An antibody Fv against a Rhodospirillaceae anti-anti-sigma factor

The starting design was an antibody Fv seated on a mostly helical face of an anti-anti-sigma factor from a Rhodospirillaceae bacterium. All structures and binding outcomes here were computed, and none was tested by experiment.

Target: MEYNTSKIADGLEVDLIGRLTFDEHTVCRQLIRELTEDDSNNKIINLSNLEFIDSAGLGLLLRIQDACSKAGQTLSLRVLSDGQVQKMLQVARFDQLVPYV

Starting design: VH: EVQLVQSGAEVKKPGASVKVSCKASGYTFTDYEIYWVRQAPGQGLEWIGEIYPDDGETNFNEKFKSRATLTVDTSTSTAYLELSSLRSEDTAVYYCARDYDSGYWGQGTLVTVSS VL: DIQMTQSPSSLSASVGDRVTITCKASQNILGILAWFQQKPGKAPKGLIRSASTLLSGVPSRFSGSGSGTDFTLTISSLQPEDFATYYCQQNLLAPLTFGQGTKVEIK

Co-folded model of the target and the binder:
Amino acid sequence: MEYNTSKIADGLEVDLIGRLTFDEHTVCRQLIRELTEDDSNNKIINLSNLEFIDSAGLGLLLRIQDACSKAGQTLSLRVLSDGQVQKMLQVARFDQLVPYV
Amino acid sequence: EVQLVQSGAEVKKPGASVKVSCKASGYTFTDYEIYWVRQAPGQGLEWIGEIYPDDGETNFNEKFKSRATLTVDTSTSTAYLELSSLRSEDTAVYYCARDYDSGYWGQGTLVTVSS
Amino acid sequence: DIQMTQSPSSLSASVGDRVTITCKASQNILGILAWFQQKPGKAPKGLIRSASTLLSGVPSRFSGSGSGTDFTLTISSLQPEDFATYYCQQNLLAPLTFGQGTKVEIK
């Protein structure tokens, strides 16, 4: 998995690219450092360019949210209205765990 | 080969503190959380807490939060559990484990608390 | 906190039997469940992560299934070396929590 960051008003948006699965732990630790070291309060993970996520990947998103919360930051997700990633999030009722923008 | 090697058995009196070490090898120490578990004689597994070696952040079981301290030394790839104000019910085997992939545990450290 | 309930608490079985152990979470843990084996006097050993993924070096007679709240560990043909206590663990949210354990005795 790769990611790109961009600044937004009072925040940082991260665009995830590729697959978010069990093997992405190290990349997600790197992302956590970048998010929490940035002082802005508003953090967005954009899933629009993510091609695949499984239950381990959902667990990694929760770990990122926990890290942001401990840093006093708010994490939200940007989610497409269709596709594999949207369907996986829907089956998991992930909107109840992490807010969507 | 991933290994977690713990310090030796300890005998303590009530009210003392104990510090258990867990030396990791065979992987990049800062890539994985370390958690600690204890097992009293004849009992199940009880999660104490975890530490993120890359930034030192911790999560605790509320039962232990006031008495447990987790630290790391990244220069030696070693995690530490310190438990203070020991009581007889703290007699247990204490394990470290690498989080996330569930595969790697230390050999255990017996801590005996007796007067 | 997420409570993990295992059943049965103990069982006896013969070599070659199919053994099933269940684990129920008090809330949806997606599939973020691990299974461990512990033999007397030894540290726990990981068997399965993410509900169904067998860890390296674990015999193929072990398998895991389930998602959400209900999970199962199966030993398809019990061997003498499989007598042990088995624990499930949720790894979704801290505090991480274990089931109470299932002791498997071979007769």

Residues were numbered sequentially along each chain, with the antibody's marked heavy or light. Heavy Tyr100 lay against target Phe22, His25 and Leu60. Heavy Asp54 and Asp55 paired with target Arg29, the former also reaching Arg33, while heavy Glu33 and Asp99 paired with target Arg63. Light Leu30 and Leu92 covered a nonpolar patch around target Leu58 and Leu62.

Heavy D31L + heavy Y100W + light I32H was predicted to weaken binding greatly. Heavy Asp31 had hydrogen-bonded through its backbone to target His25, and heavy Tyr100 to the backbone of target Phe22, while light Ile32 had only grazed the surface. The variant could not be placed reliably, so no single mutation could be blamed.

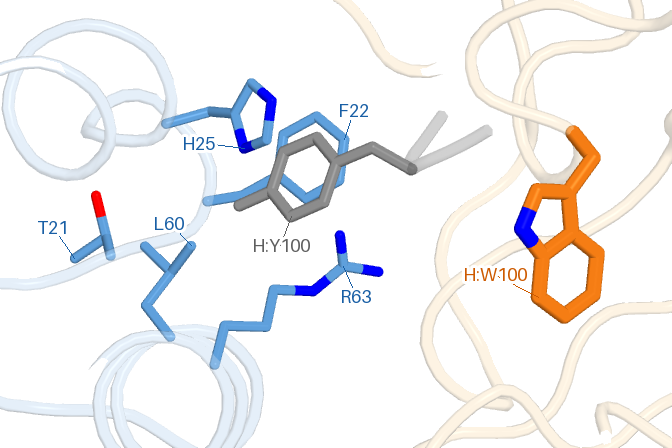
Heavy Y100W overlaid on the earlier pose, with the old side chain gray, the new one orange and target residues, including Phe22, His25 and Leu60, blue. Each close-up shows one of several predicted models, with close polar atoms joined by dashes; some don't hold up in repeat predictions, and the text doesn't count them.

Heavy Y32H was expected to hurt badly. The CDR-H1 tyrosine had rested on target His25, whereas histidine only brushed target Arg29. The hydrogen bonds from heavy Asp31 and Tyr100 and the salt bridge from heavy Asp99 also vanished, suggesting that the larger ring helped seat its neighbors.

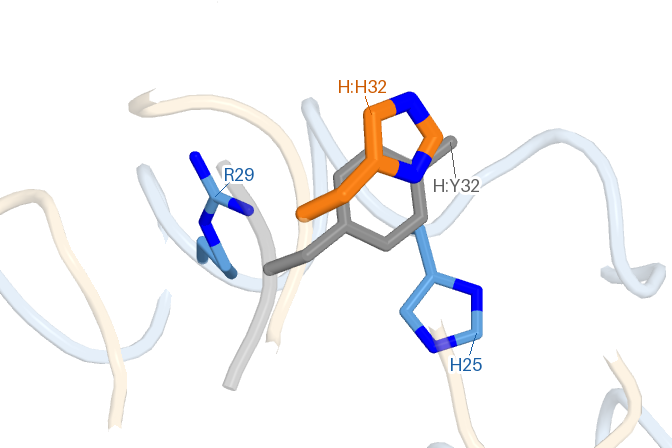
Heavy Y32H beside target His25 and Arg29.

Heavy E57N was predicted to strengthen binding and became the working design. The CDR-H2 glutamate had made no lasting contact, but asparagine settled against target Lys70. A shorter, neutral side chain may have fitted better in this already acidic loop.

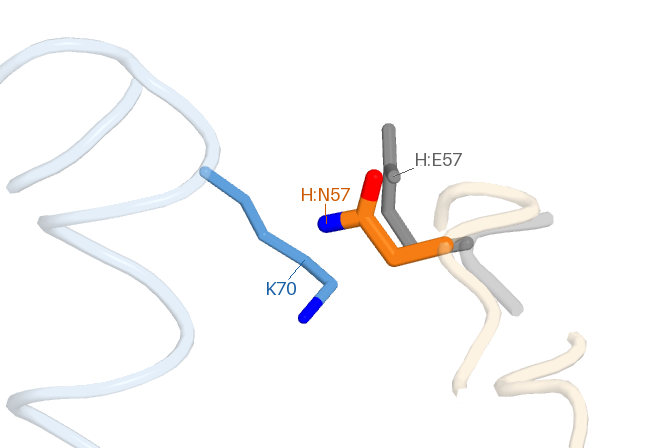
Heavy E57N beside target Lys70.

Light L93G left predicted binding about the same and was not kept. Neither leucine nor glycine at this CDR-L3 position engaged the target consistently, so the side chain appeared dispensable.

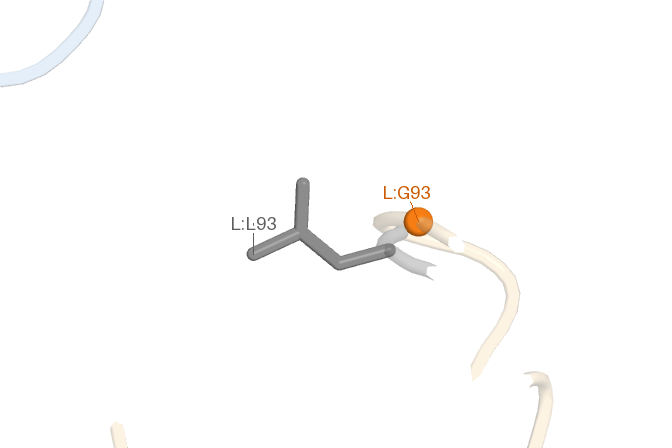
Light L93G, with no target residue near enough to show.

With heavy D99W, predicted binding weakened sharply. The CDR-H3 aspartate's salt bridge to target Arg63 gave way to tryptophan packing against target His25 and Arg63. Heavy Glu50 gained a salt bridge and heavy Tyr52 a hydrogen bond to that arginine, so the contacts alone did not explain the drop. The indole may have been too bulky there.

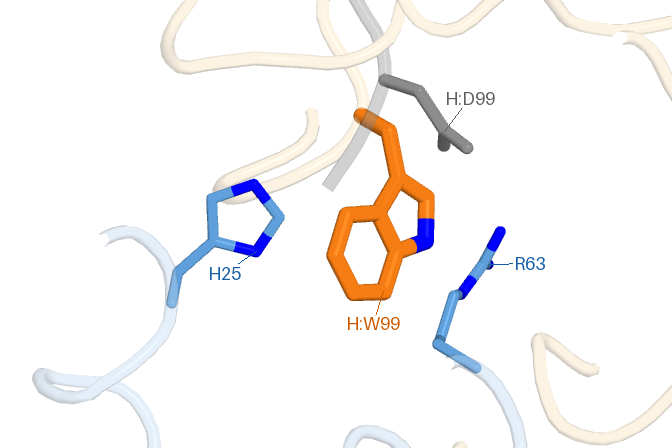
Heavy D99W with target His25 and Arg63.

Heavy E33Y + heavy Y52W + light I32H was expected to hurt severely. In the working design, heavy Glu33 paired with target Arg63, heavy Tyr52 leaned on target Arg29, and light Ile32 met target Ser55. No dependable pose emerged for the variant. Lost charge pairing and added bulk were both plausible causes, but could not be separated.

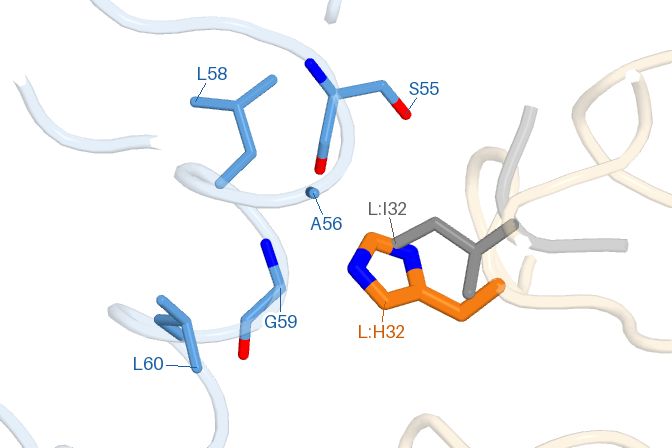
Light I32H near target Ser55, Ala56 and Gly59.

Light L30S was predicted to weaken binding. The CDR-L1 leucine had nestled among target Leu58, Ala92 and Phe94, with its backbone hydrogen-bonded to target Ser55. Serine made only glancing contacts, probably because it was too short and polar to cover this hydrophobic patch.

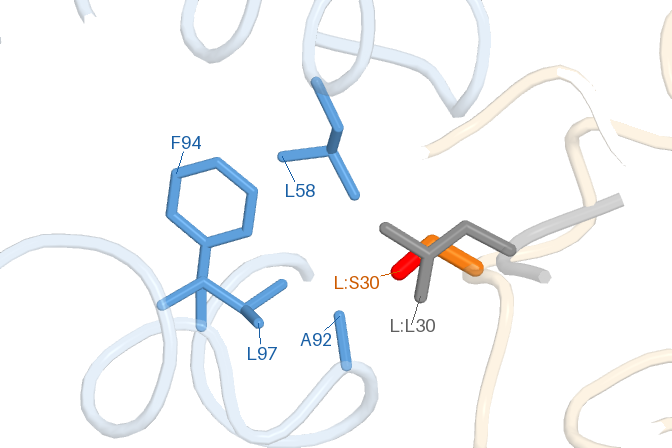
Light L30S facing target Leu58, Ala92, Phe94 and Leu97.

Heavy D55G weakened predicted binding by a wide margin. The aspartate only skimmed target Arg29 in the working design, yet with glycine the Fv had no reliable placement. So faint a contact did not account for this; glycine may have made CDR-H2 too flexible.

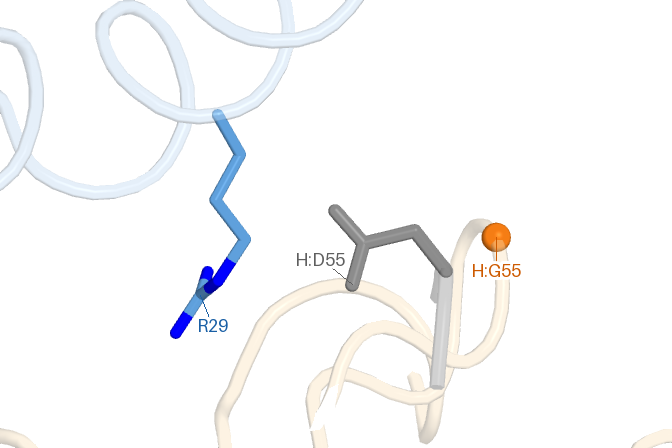
Heavy D55G beside target Arg29.

Heavy D55K + heavy N59I + light S50T was expected to hurt greatly. The Fv adopted a different pose. Heavy position 59 exchanged a hydrogen bond to target Lys70 for packing against target Arg29 and Arg33, and heavy position 55 moved from target Arg29 to the fringes of Tyr3 and Glu34. Light position 50 stayed loosely beside target Phe22. Charge reversal near the arginines may have contributed to the shift.

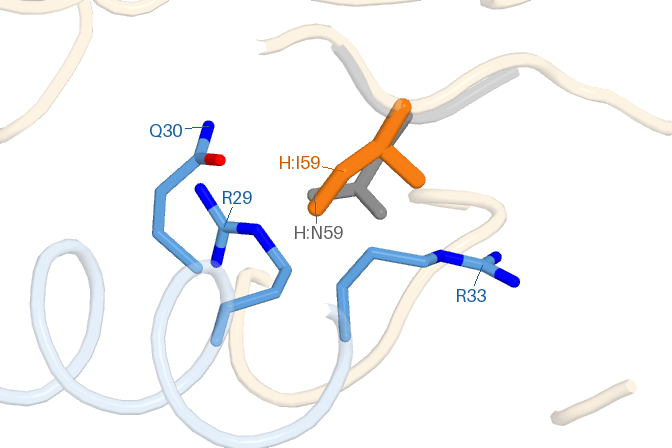
Heavy N59I near target Arg29, Gln30 and Arg33, with the old binder overlaid on the new pose.

Heavy Y100F was predicted to weaken binding. Phenylalanine preserved the packing against target Phe22, His25 and Leu60 and added Arg63, but the hydrogen bond to the target Phe22 backbone disappeared. Since the residues differ only by a hydroxyl, that group probably served as a polar anchor for the ring.

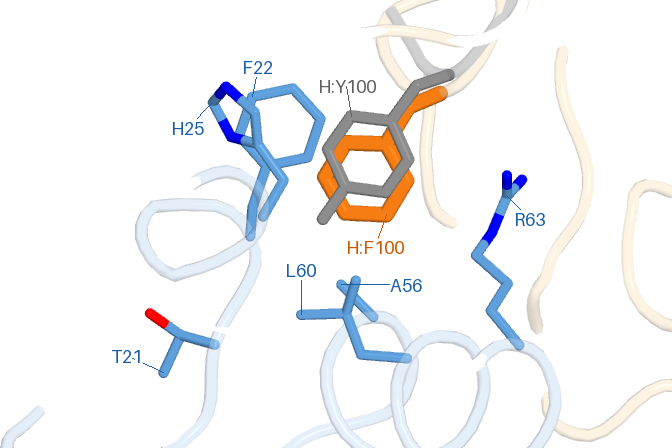
Heavy Y100F among target Phe22, His25, Leu60 and Arg63.

For light G31R, the prediction was much weaker binding. The glycine had no persistent target contact, and the arginine variant could not be positioned with confidence, so contacts offered no explanation. CDR-L1 may have needed glycine's small size or backbone freedom.

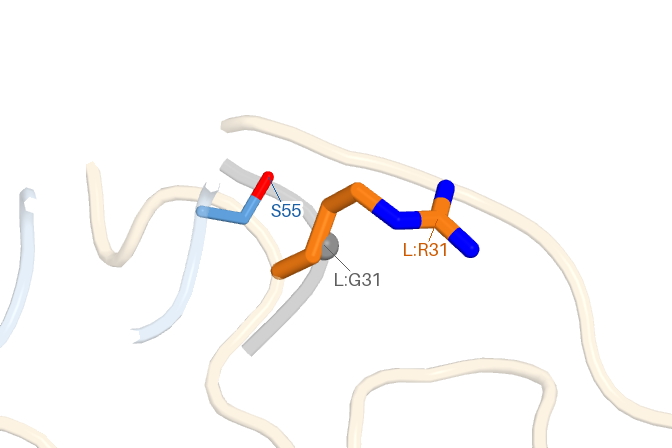
Light G31R near target Ser55.

Heavy Y100V was expected to hurt severely. Tyrosine had spanned target Phe22, His25 and Leu60, and with valine no trustworthy pose remained. A short, branched side chain presumably replaced neither ring nor hydroxyl, consistent with a larger setback than phenylalanine's.

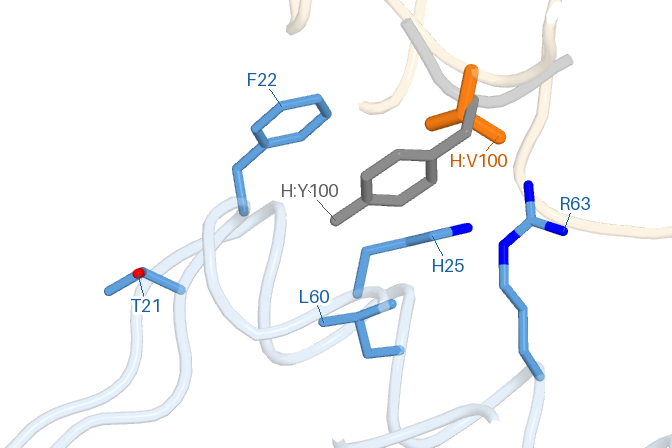
Heavy Y100V with target Phe22, His25, Leu60 and Arg63.

Heavy D99G was expected to help, and it joined heavy E57N in the working design. Glycine gave up the salt bridge to target Arg63, and heavy Asp54 lost its bridge to target Arg33, while heavy Tyr52 gained a hydrogen bond to target Arg63. That bond had also appeared with heavy D99W, so it was unlikely to be the whole explanation. Extra room or flexibility in CDR-H3 fitted both results better.

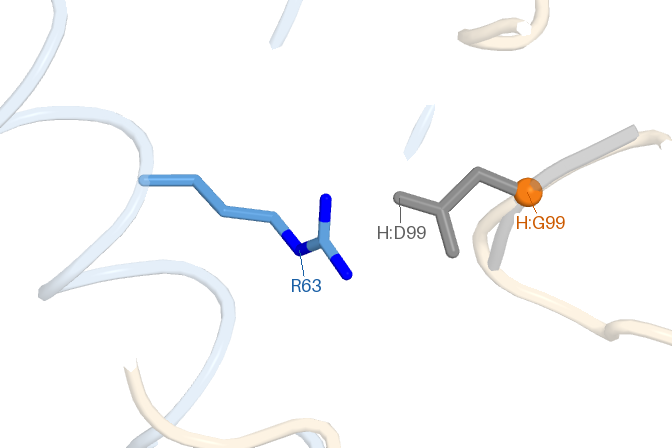
Heavy D99G beside target Arg63.

Heavy Y32W + heavy D55N + light L93G was predicted to strengthen binding, and the set was carried forward. Heavy Trp32 lacked tyrosine's hydrogen bond to target His25 but lay against both Phe22 and His25. Heavy Asn55 traded a salt bridge with target Arg29 for faint contact, and light position 93 remained marginal. Heavy Tyr100 moved its hydrogen bond from the backbone of target Phe22 to that of Ala56 and reached target Gly59. Target Arg63 lost its bond to heavy Tyr52 and gained one to the light Asn91 backbone. Broader aromatic packing may have contributed, but the gain belonged to the combination.

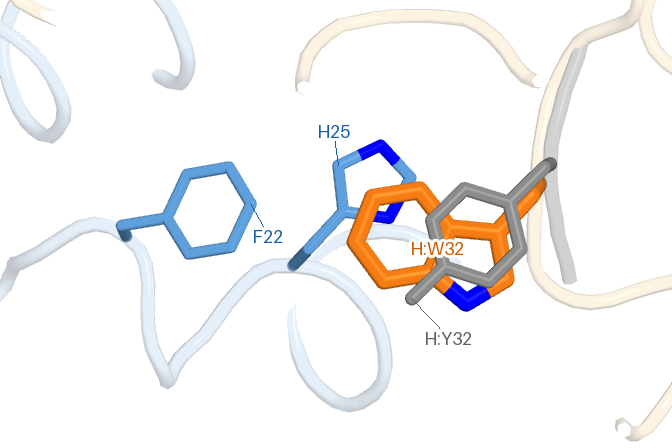
Heavy Y32W against target Phe22 and His25.

Heavy N55R + heavy N59D + light G31S greatly weakened predicted binding. Heavy Asn59 had hydrogen-bonded to target Asp66 and Lys70, while the other two positions had scarcely met the target. The variant had no convincing pose. Repulsion was possible, with aspartate placed near target Asp66 and arginine near target Arg29, as was a cost from losing the light-chain glycine.

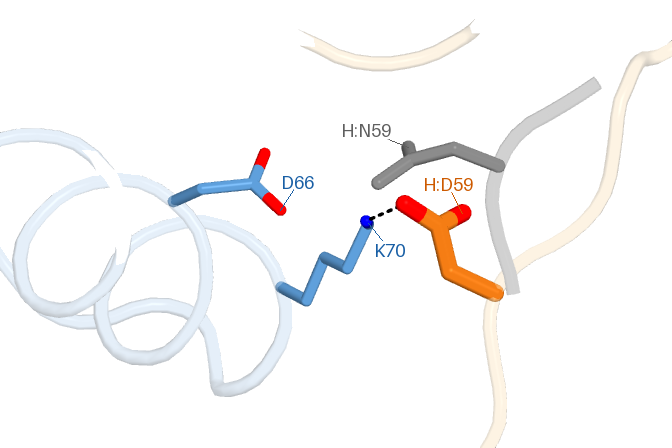
Heavy N59D with target Asp66 and Lys70.

Heavy D54L + heavy N57E + light G31Y was expected to hurt badly. It removed the heavy Asp54 carboxylate that bridged target Arg29 and Arg33, undid the earlier mutation beside target Lys70, and put a large ring where glycine had grazed target Ser55. The resulting pose was too uncertain to interpret, and any of these could have contributed.

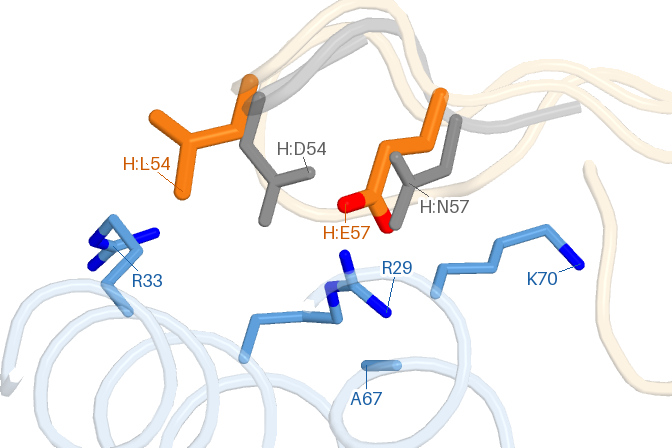
Heavy N57E and heavy D54L overlaid on the earlier pose, with target Arg29, Arg33, Ala67 and Lys70.

The best design overall carried heavy Y32W + D55N + E57N + D99G together with light L93G. Its interface was modelled with confidence, and it was predicted to bind far more strongly than the starting design.

Final design: VH: EVQLVQSGAEVKKPGASVKVSCKASGYTFTDWEIYWVRQAPGQGLEWIGEIYPDNGNTNFNEKFKSRATLTVDTSTSTAYLELSSLRSEDTAVYYCARGYDSGYWGQGTLVTVSS VL: DIQMTQSPSSLSASVGDRVTITCKASQNILGILAWFQQKPGKAPKGLIRSASTLLSGVPSRFSGSGSGTDFTLTISSLQPEDFATYYCQQNLGAPLTFGQGTKVEIK

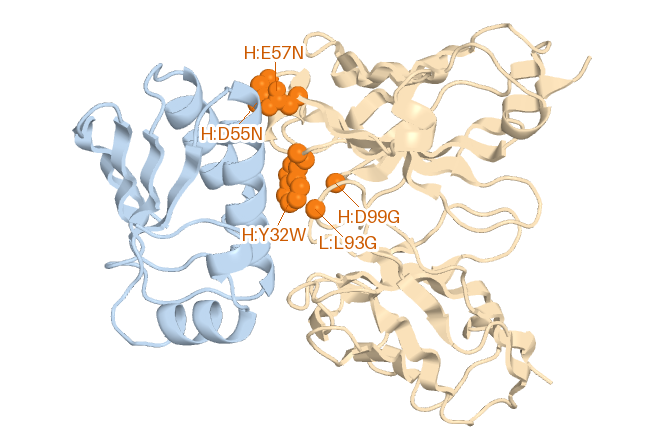
The final complex, with the target pale blue, the binder pale orange and side chains that differ from the start as orange spheres.

The predictions favored large aromatics around target Phe22 and His25: tyrosine with its hydroxyl at heavy 100, and tyrosine or, within the combination tried, tryptophan at heavy 32. They preferred hydrophobic leucine at light 30 against target Leu58, Ala92 and Phe94. In the best model, acidic heavy Asp54 faced target Arg29 and Arg33, neutral amides at heavy 57 and 59 met target Lys70, and light Asn91 and Leu92 hydrogen-bonded to target Arg63. Glycine was preferred at heavy 99, even at the cost of a salt bridge.

The predictions disfavored smaller side chains at heavy 32, heavy 100 and light 30, tryptophan at heavy 99, and glycine at heavy 55. Every variant that replaced light Gly31 or put a positive charge at heavy 55 also fared poorly, although of these only light G31R was examined alone.